The target was a 2'-5' RNA ligase from Bacillota, possibly a single domain of the full protein. The site considered here lay where beta strands and their neighboring loops met a helical surface.

Target sequence: MKETFLCVMAQYDQDTEERLAEIQRSMVEAGLIGRQSKHLKHHITLGIFDVSQEEVLLDRIDGITRDFVPFEIRLGSLGLFRTDVLFISPVANPDLHRMHDALHQGIDEDANWVPHSTMLIDEKGAILLGVERLAQTFQSFTARIESIGFYQFKPTRFILEKPLKQTI

The starting design was a 64-residue minibinder: MEFIFSEKLKEFLKGIDVEEIEEIIEVKSEDGNFFLLVIDKDGKVYAAWVTLEELKEIIREMED

The two are predicted to dock like this:
Amino acid sequence: MKETFLCVMAQYDQDTEERLAEIQRSMVEAGLIGRQSKHLKHHITLGIFDVSQEEVLLDRIDGITRDFVPFEIRLGSLGLFRTDVLFISPVANPDLHRMHDALHQGIDEDANWVPHSTMLIDEKGAILLGVERLAQTFQSFTARIESIGFYQFKPTRFILEKPLKQTI
Amino acid sequence: MEFIFSEKLKEFLKGIDVEEIEEIIEVKSEDGNFFLLVIDKDGKVYAAWVTLEELKEIIREMED
């Protein structure tokens, strides 16, 4: 399970989403389907929170979407959480880390946050095949963060999606 | 290759227990070698250039 939790995520612009979807489609064509959610857009999880924090997080997301304009990040490497999760990770980015910190102000935070976009969740054998495939074909590229997504999981409930501040 | 490290770094990585590895962060190079960055459960960081086959062997040795 176990417990229901809240998830706040940085979400990409359409061009980035299409690029990541194409990478994932290439893996599916090789039989690497995986257990990761097929109903969410690609994203970087900013934090996972107890359900009691929903109202605090709504206020913080409102503040973040007023304070941040869309920004670029470099999706620069492949990574693994043990042998369970194959992901793409950004080069260190001050805006992304500032956003993460703003969300966690006054909340006990995970000191070893590794920003990432999940490509495959599976058993070790499939992860090995995914690494082999992506390690040979992945090239770093510039991505763009444009919105915040907010969800509950177990059970899944969409809470909101909110664009970052538009400057005109 | 200015980014290829010596055999000394590869031997350093041979000394770690693969079951102590919490995270692997990889940067692909154009020469078919990978910059492997490994973080152990204590938060120590280890780095070396490895081939794809060496990376696969490390993953095979890991539990999970």
């Amino acid at each position: 399970m176990k417990e229901t939790f809240l998830c706040v995520m940085a979400q990409y612009d359409q061009d980035t989403e299409e690029r990541l979807a194409e990478i994932q489609r290439s893996m599916v064509e090789a039989g690497l389907i995986g257990r990761q959610s097929k109903h969410l857009k690609h994203h970087i999880t900013l934090g996972i929170f107890d359900v009691s924090q929903e109202e605090v997080l709504l206020d913080r997301i409102d503040g973040i979407t007023r304070d941040f304009v869309p920004f670029e990040i470099r999706l620069g490497s492949l990574g693994l959480f043990r042998t369970d999760v194959l992901f793409i990770s950004p080069v260190a980015n001050p805006d992304l880390h500032r956003m993460h910190d703003a969300l966690h102000q006054g909340i006990d935070e995970d000191a070893n946050w590794v920003p990432h976009s999940t490509m495959l969740i599976d058993e070790k054998g499939a992860i090995l095949l995914g690494v082999e495939r992506l390690a040979q074909t992945f090239q770093s590229f510039t991505a763009r963060i444009e919105s915040i997504g907010f969800y509950q999981f177990k059970p899944t409930r969409f809470i909101l999606e909110k664009p970052l501040k538009q400057t005109i | 290759m200015e980014f290829i490290f010596s055999e000394k770094l590869k031997e350093f990585l041979k000394g770690i227990d693969v079951e102590e590895i919490e995270e692997i962060i990889e940067v692909k190079s154009e020469d078919g070698n990978f910059f492997l960055l490994v973080i152990d459960k204590d938060g120590k960081v280890y780095a070396a250039w490895v081939t794809l086959e060496e990376l696969k062997e490390i993953i095979r040795e890991m539990e999970d």

Structures and outcomes alike were computed, so each change in binding is a prediction rather than a measurement. Every design was made by swapping binder residues in the best one so far, the working design, and was compared with it. The starting design could not be placed on the target with confidence, so its residues had no known partners.

The first design combined I21Q in the binder's second strand, K28I in a loop, and I59A and R60D in its second helix. The predicted verdict was a loss. No reliable pose emerged to explain it, and the start remained the working design.

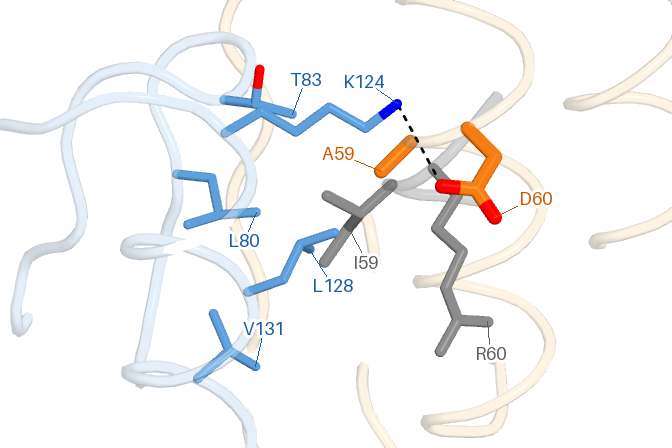
I59A and R60D near target L80, K124, L128 and V131, with old side chains gray, new ones orange and target residues blue. Throughout, dashed lines are the polar contacts of just the one model drawn; the discussion ignores those that don't recur across predictions.

The next design paired the strand swaps I21L and I24V with R60W in the helix and D64S at the tail. This variant was predicted to bind less avidly than the working design. It too lacked a dependable placement, so no particular contact could be blamed.

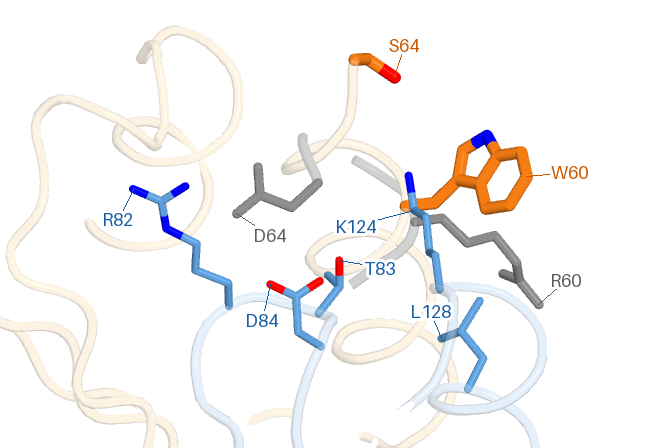
R60W and D64S with target R82, T83, K124 and L128.

Another introduced I25Y, M62W and D64Q in loops and F34L in the third strand. In the model, these swaps seemed unfavorable to binding. The two new aromatic side chains came with no identifiable interface.

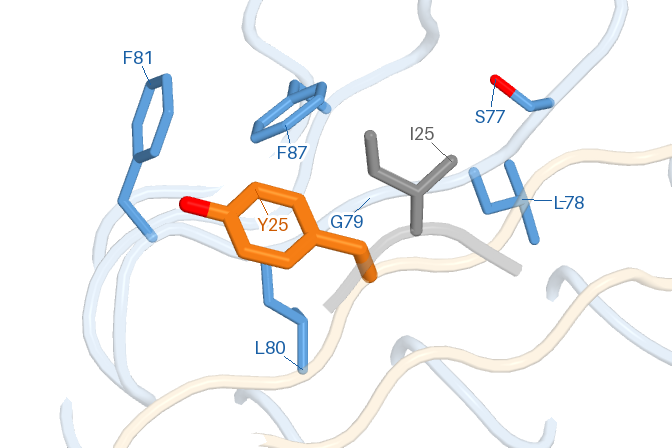
I25Y with target S77, L78, L80, F81 and F87.

E22Q alone replaced an acid in the second strand with its neutral amide. It left the predicted hold on the target about as it was. The pose remained uncertain, and the swap was not kept.

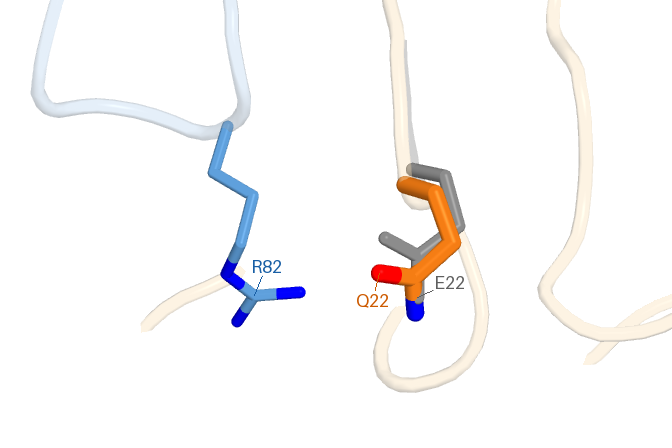
E22Q with target R82.

Next came E22R in the strand, E26R and E63Y in loops, and I59A in the helix. After these swaps, the binder was expected to hold on more loosely than the working design. They removed three acids and shortened a hydrophobic side chain, but without a trustworthy pose the cause stayed unknown.

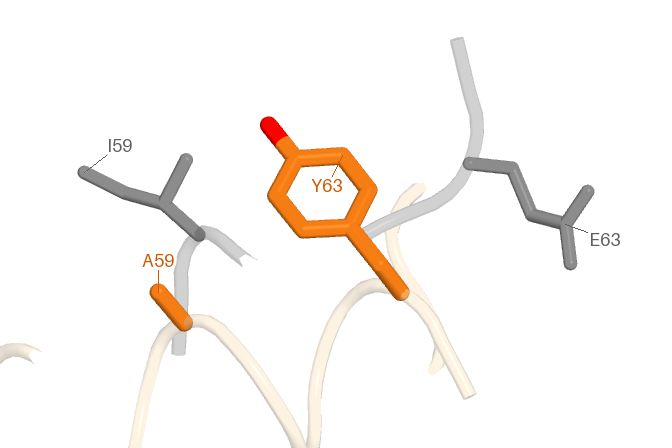
I59A and E63Y, with the old binder laid onto the new pose and no target residue close enough to draw.

The following design combined E19V and E22Q in the strand, E26D in the loop after it, and K56L in the helix. In terms of predicted binding, this was a large improvement, and all four swaps entered the working design. A defined pose appeared. Binder V19 formed a backbone hydrogen bond with target R82, and L56 packed against target L128, V131 and E132. Q22 only brushed target S77, L78, G79 and S89, while D26 grazed target A135.

Leucine plausibly suited that largely nonpolar helical patch better than a charged lysine, and valine favors the strand shape needed for backbone pairing. Still, no single swap could take the credit, and E22Q had done little alone.

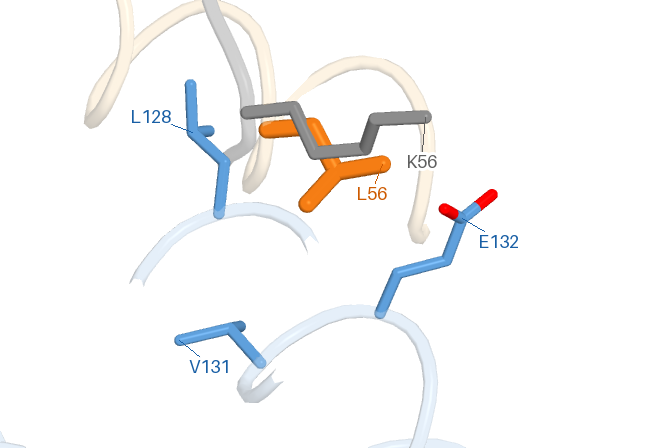
K56L with target L128, V131 and E132.

V19A, F34H, R60Q and E63P were then tried together. Binder V19 had paired with target R82, F34 had rested on target A135, R60 had engaged target K124 and L128, and E63 had just reached target T83. The predicted verdict was a heavy loss. The model could no longer place the binder reliably. A weaker strand former at 19 or a more polar ring at 34 might have contributed.

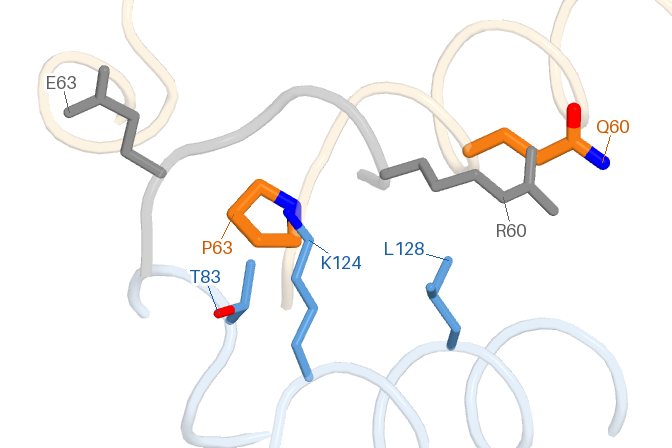
E63P and R60Q with target T83, K124 and L128, the variant laid onto the earlier design's pose.

E61Y changed a helix residue that had only skimmed target K124. The variant was predicted to bind far less avidly than the working design. Tyrosine found no steady partner, binder I24 lost its backbone bond to target L78, and binder L52 lost its packing on target E132. The effect apparently spread across the interface, though the slight original contact did not explain why.

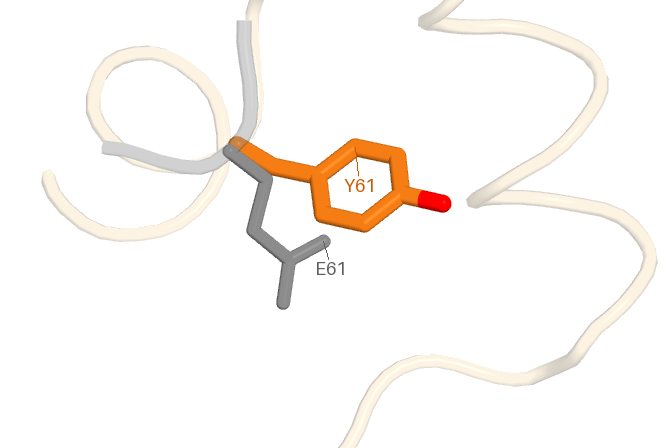
E61Y, with no target residue close enough to draw.

V19I, L55V, L56M and E61D each kept the general chemistry of their position. Binder V19 had bonded to target R82, L55 and L56 had shared target V131, L56 had also met target L128 and E132, and E61 had lain near target K124. Together they seemed strongly unfavorable to predicted binding. The pose became uncertain, suggesting that side-chain shape mattered as well as chemical class.

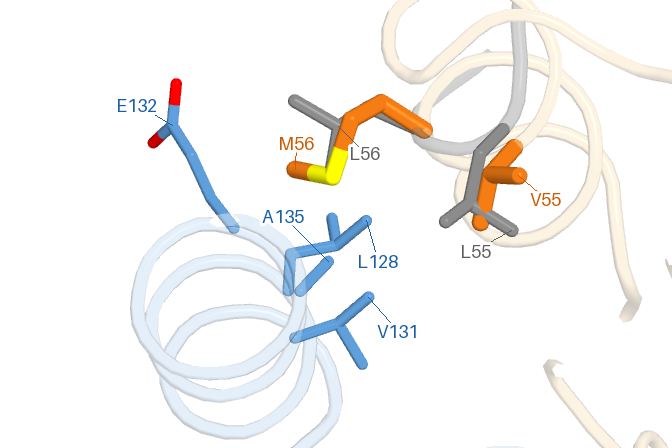
L56M and L55V with target L128, V131, E132 and A135.

I21V trimmed one carbon from a strand residue that had both packed on target L80 and paired with its backbone. This left the predicted hold looser than in the working design. Valine kept both interactions, but binder L52 no longer packed on target E132. The shorter side chain may have filled the space less well and shifted the binder's helix.

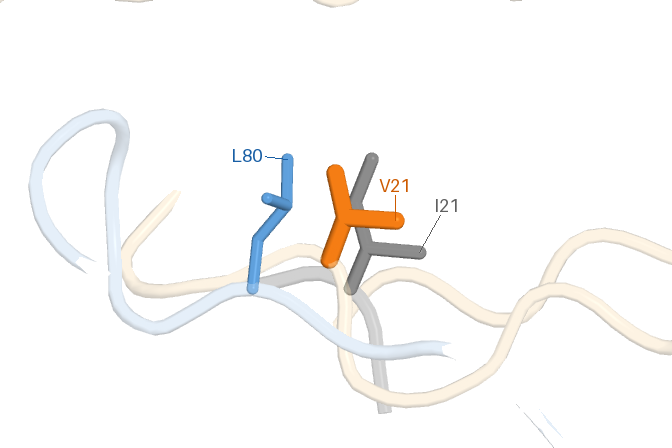
I21V with target L80.

I59R replaced a helix residue that had nestled among target L80, L128 and V131. After this swap, the binder was expected to hold on far more loosely, and no credible pose remained. Those partners were all nonpolar, so arginine probably brought a long, charged side chain into a space that could neither fit nor solvate it.

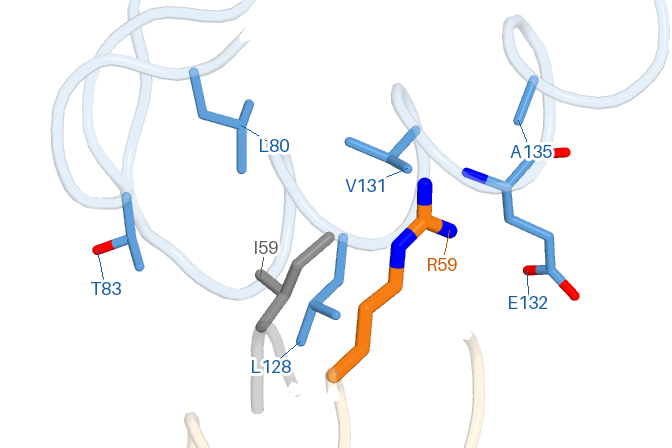
I59R with target L80, L128 and V131, the variant laid onto the earlier design's pose.

Another design joined V19F and I24V in the strand with L56I and I59V in the helix. Binder V19 and I24 had paired with target R82 and L78, respectively, while L56 and I59 had both covered target L128 and V131. For predicted binding, this was a long step backward. The binder lost its defined placement although every new residue was hydrophobic, again hinting at a need for close fit.

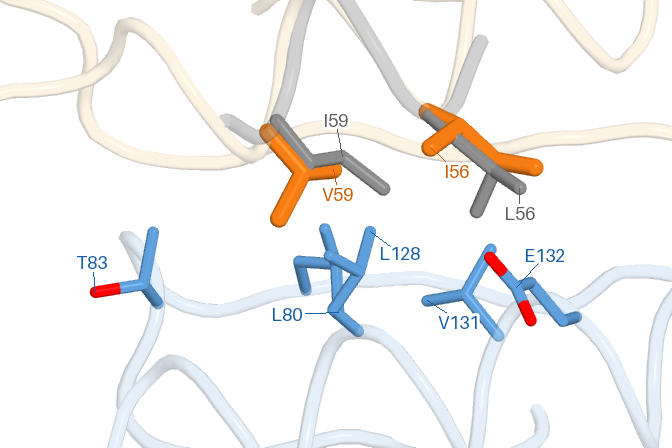
I59V and L56I with target L80, L128, V131 and E132.

L52V shortened a helix residue that had lain against target E132 and Q136. The computed verdict was a large loss, with no reliable pose. Leucine can pack on the carbon stems of such polar side chains. Valine may have fallen short of them, and its branching next to the backbone is also less suited to a helix.

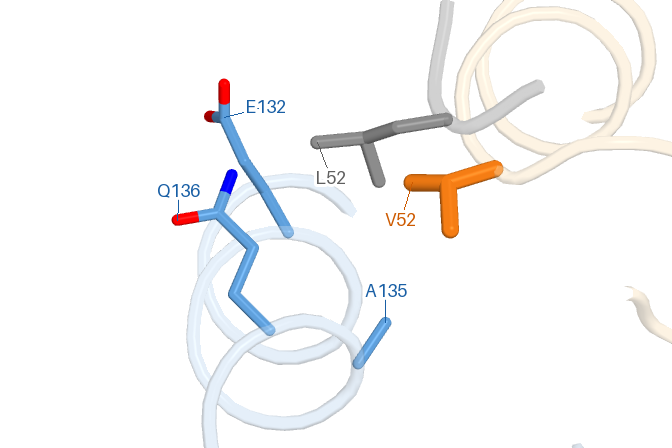
L52V with target E132, A135 and Q136.

E20R reversed the charge of a strand residue that had made only glancing contact with target L80, F81 and V114. This variant was predicted to bind far more avidly, and it became the working design. R20 packed on target F81, F87 and V114. Elsewhere, binder D17 gained a salt bridge to target R82, V19 packed on that same arginine, and Q22 gained a hydrogen bond to target S77. Binder I24 gave up its contacts with target L78.

Arginine's long stem and flat, charged end can lie against aromatic rings, whose faces are poor partners for a carboxylate. Both removing the acid and adding packing may therefore have helped.

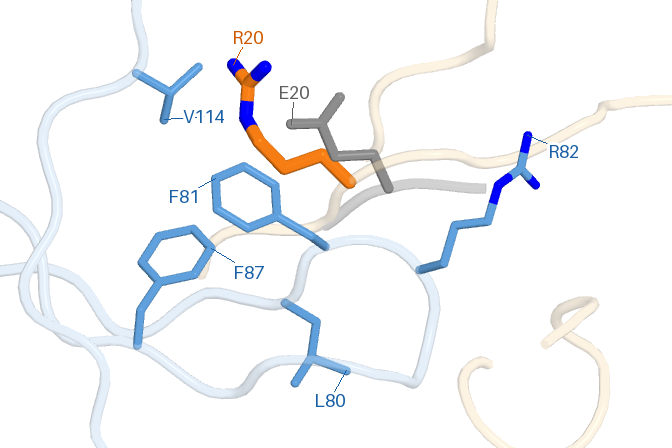
E20R with target L80, F81, R82, F87 and V114.

D64N neutralized the tail side chain, which had hydrogen bonded to target T83 and formed packing and a salt bridge with target K124. In the model it seemed inconsequential for binding, and it was not kept. Asparagine retained only the bond to target T83. The salt bridge presumably added little, as is common for exposed charges at a chain end.

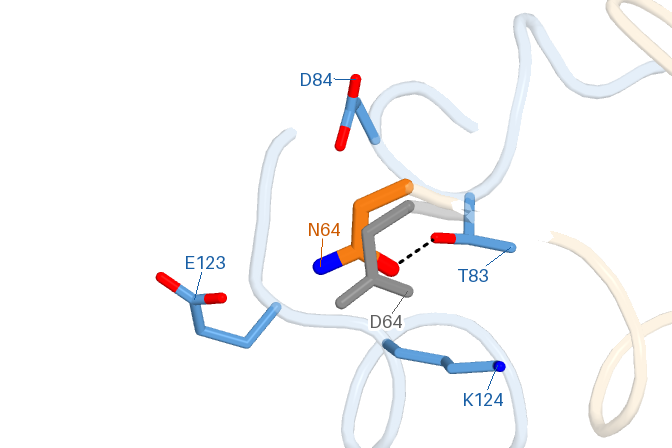
D64N with target T83, D84, E123 and K124.

R20T, Q22M, E23R and I25V ran along the strand and into the next loop. Binder R20 had covered target F81, F87 and V114, and Q22 had bonded to target S77 and S89. E23 had bonded to target S77 and L78, while I25 had paired with target G76 and packed toward F138 and S140. The swaps left the predicted hold much looser.

T20 reached only target F81, M22 kept packing on target F87 without the serine bonds, and R23 lost its bond to target S77. V25 kept its contacts and added target Q139, while binder V19 stopped packing on target R82. Backbone pairing at 23 and 25 survived, so the lost packing and serine bonds were the likelier causes.

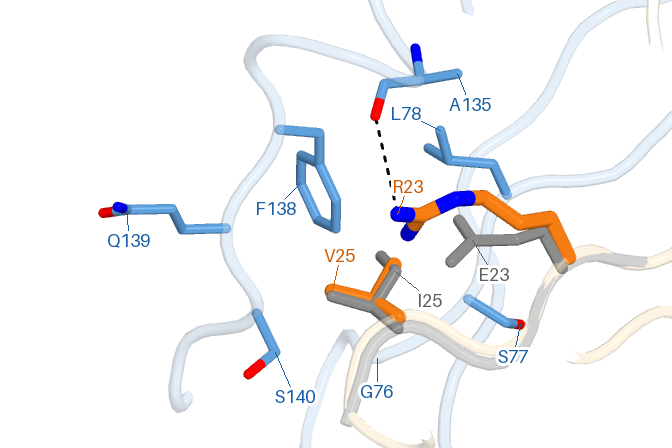
I25V and E23R with target G76, S77, L78, F138, Q139 and S140.

R60E reversed the charge of a helix residue that had packed on target L128 and made a hydrogen bond involving the backbone with target K124. Afterward, the binder was expected to hold on more loosely than the working design. Glutamate kept both interactions, so the contacts did not account for the decline.

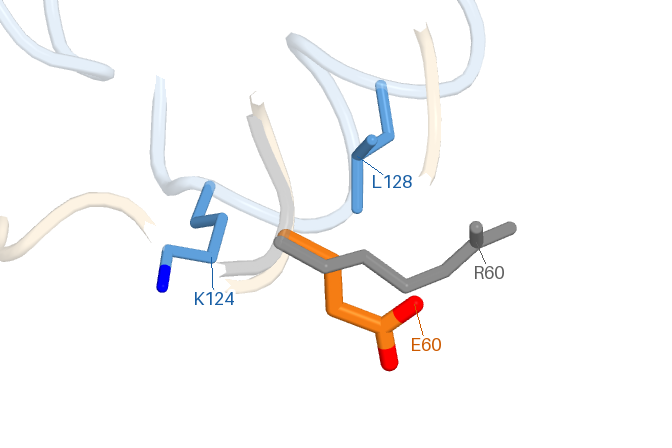
R60E with target K124 and L128.

Q22Y was then combined with L55H, L56A and I59L. Binder Q22 had engaged target S77, S89 and F87, and the three helix residues had gathered around target V131. In terms of predicted binding, this was a major setback, and the pose was no longer dependable. Crowding at the serines or poorer coverage of the nonpolar patch could each have been responsible.

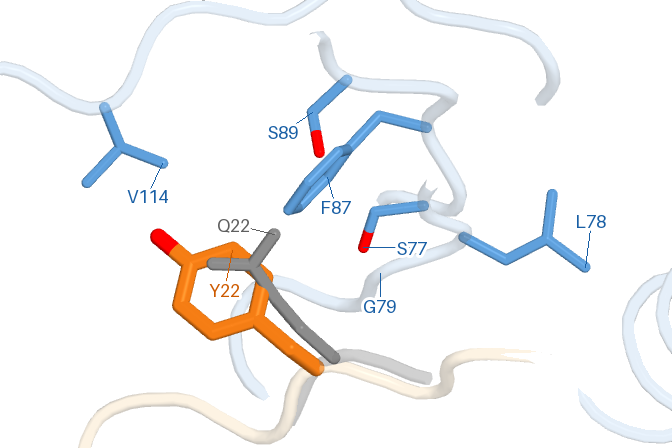
Q22Y with target S77, F87 and S89, the variant laid onto the earlier design's pose.

Another design brought together R20Q, I21L, I25L and L55F. Binder R20 had lain on target F81, F87 and V114, I21 on target L80, I25 along target G76, S77, F138 and S140, and L55 on target V131. The predicted verdict was neutral, and the working design stayed.

Q20 kept target F81 and V114 but lost F87. L21 and F55 kept their partners, and L25 added target L78. Binder E23 and D64 lost their hydrogen bonds to target S77 and T83, respectively. These positions apparently tolerated substitutes of adequate size, although gains and losses may have cancelled.

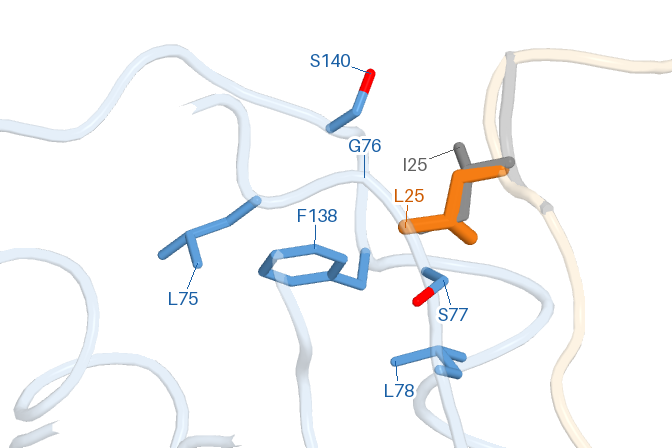
I25L with target G76, S77, L78, F138 and S140.

The best design overall carried E19V, E20R, E22Q, E26D and K56L. It had a confidently modelled interface and was predicted to bind far better than the start.

Its sequence was: MEFIFSEKLKEFLKGIDVVRIQEIIDVKSEDGNFFLLVIDKDGKVYAAWVTLEELLEIIREMED

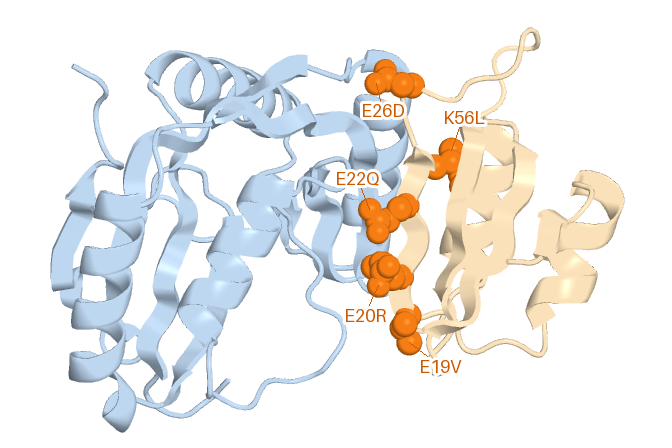
The whole final complex, with the target pale blue, the binder pale orange and side chains that differ from the start as orange spheres.

Taken together, the predictions favored a binder that paired a strand with the target and laid a helix alongside. The backbones of binder residues 19, 21, 23 and 25 bonded to target R82, L80, L78 and G76, respectively. Position 20 favored a long, nonacidic side chain over target F81 and V114, with arginine also reaching target F87. Position 21 preferred isoleucine to valine, and glutamine at 22 supplied hydrogen bonds to target S77 and S89. Binder D17 and D26 flanked the strand with salt bridges to target R82 and R74, though neither bridge was tested alone.

On the helix, the predictions favored well-fitted hydrophobic residues: leucine at 52 against target E132 and Q136, and L55, L56 and I59 around the patch formed by target L80, L128 and V131. The changes to avoid were a charge at 59, shorter side chains at 21 or 52, an acid at 20 or 60, and tyrosine at 61. The side-chain charge at 64 appeared dispensable.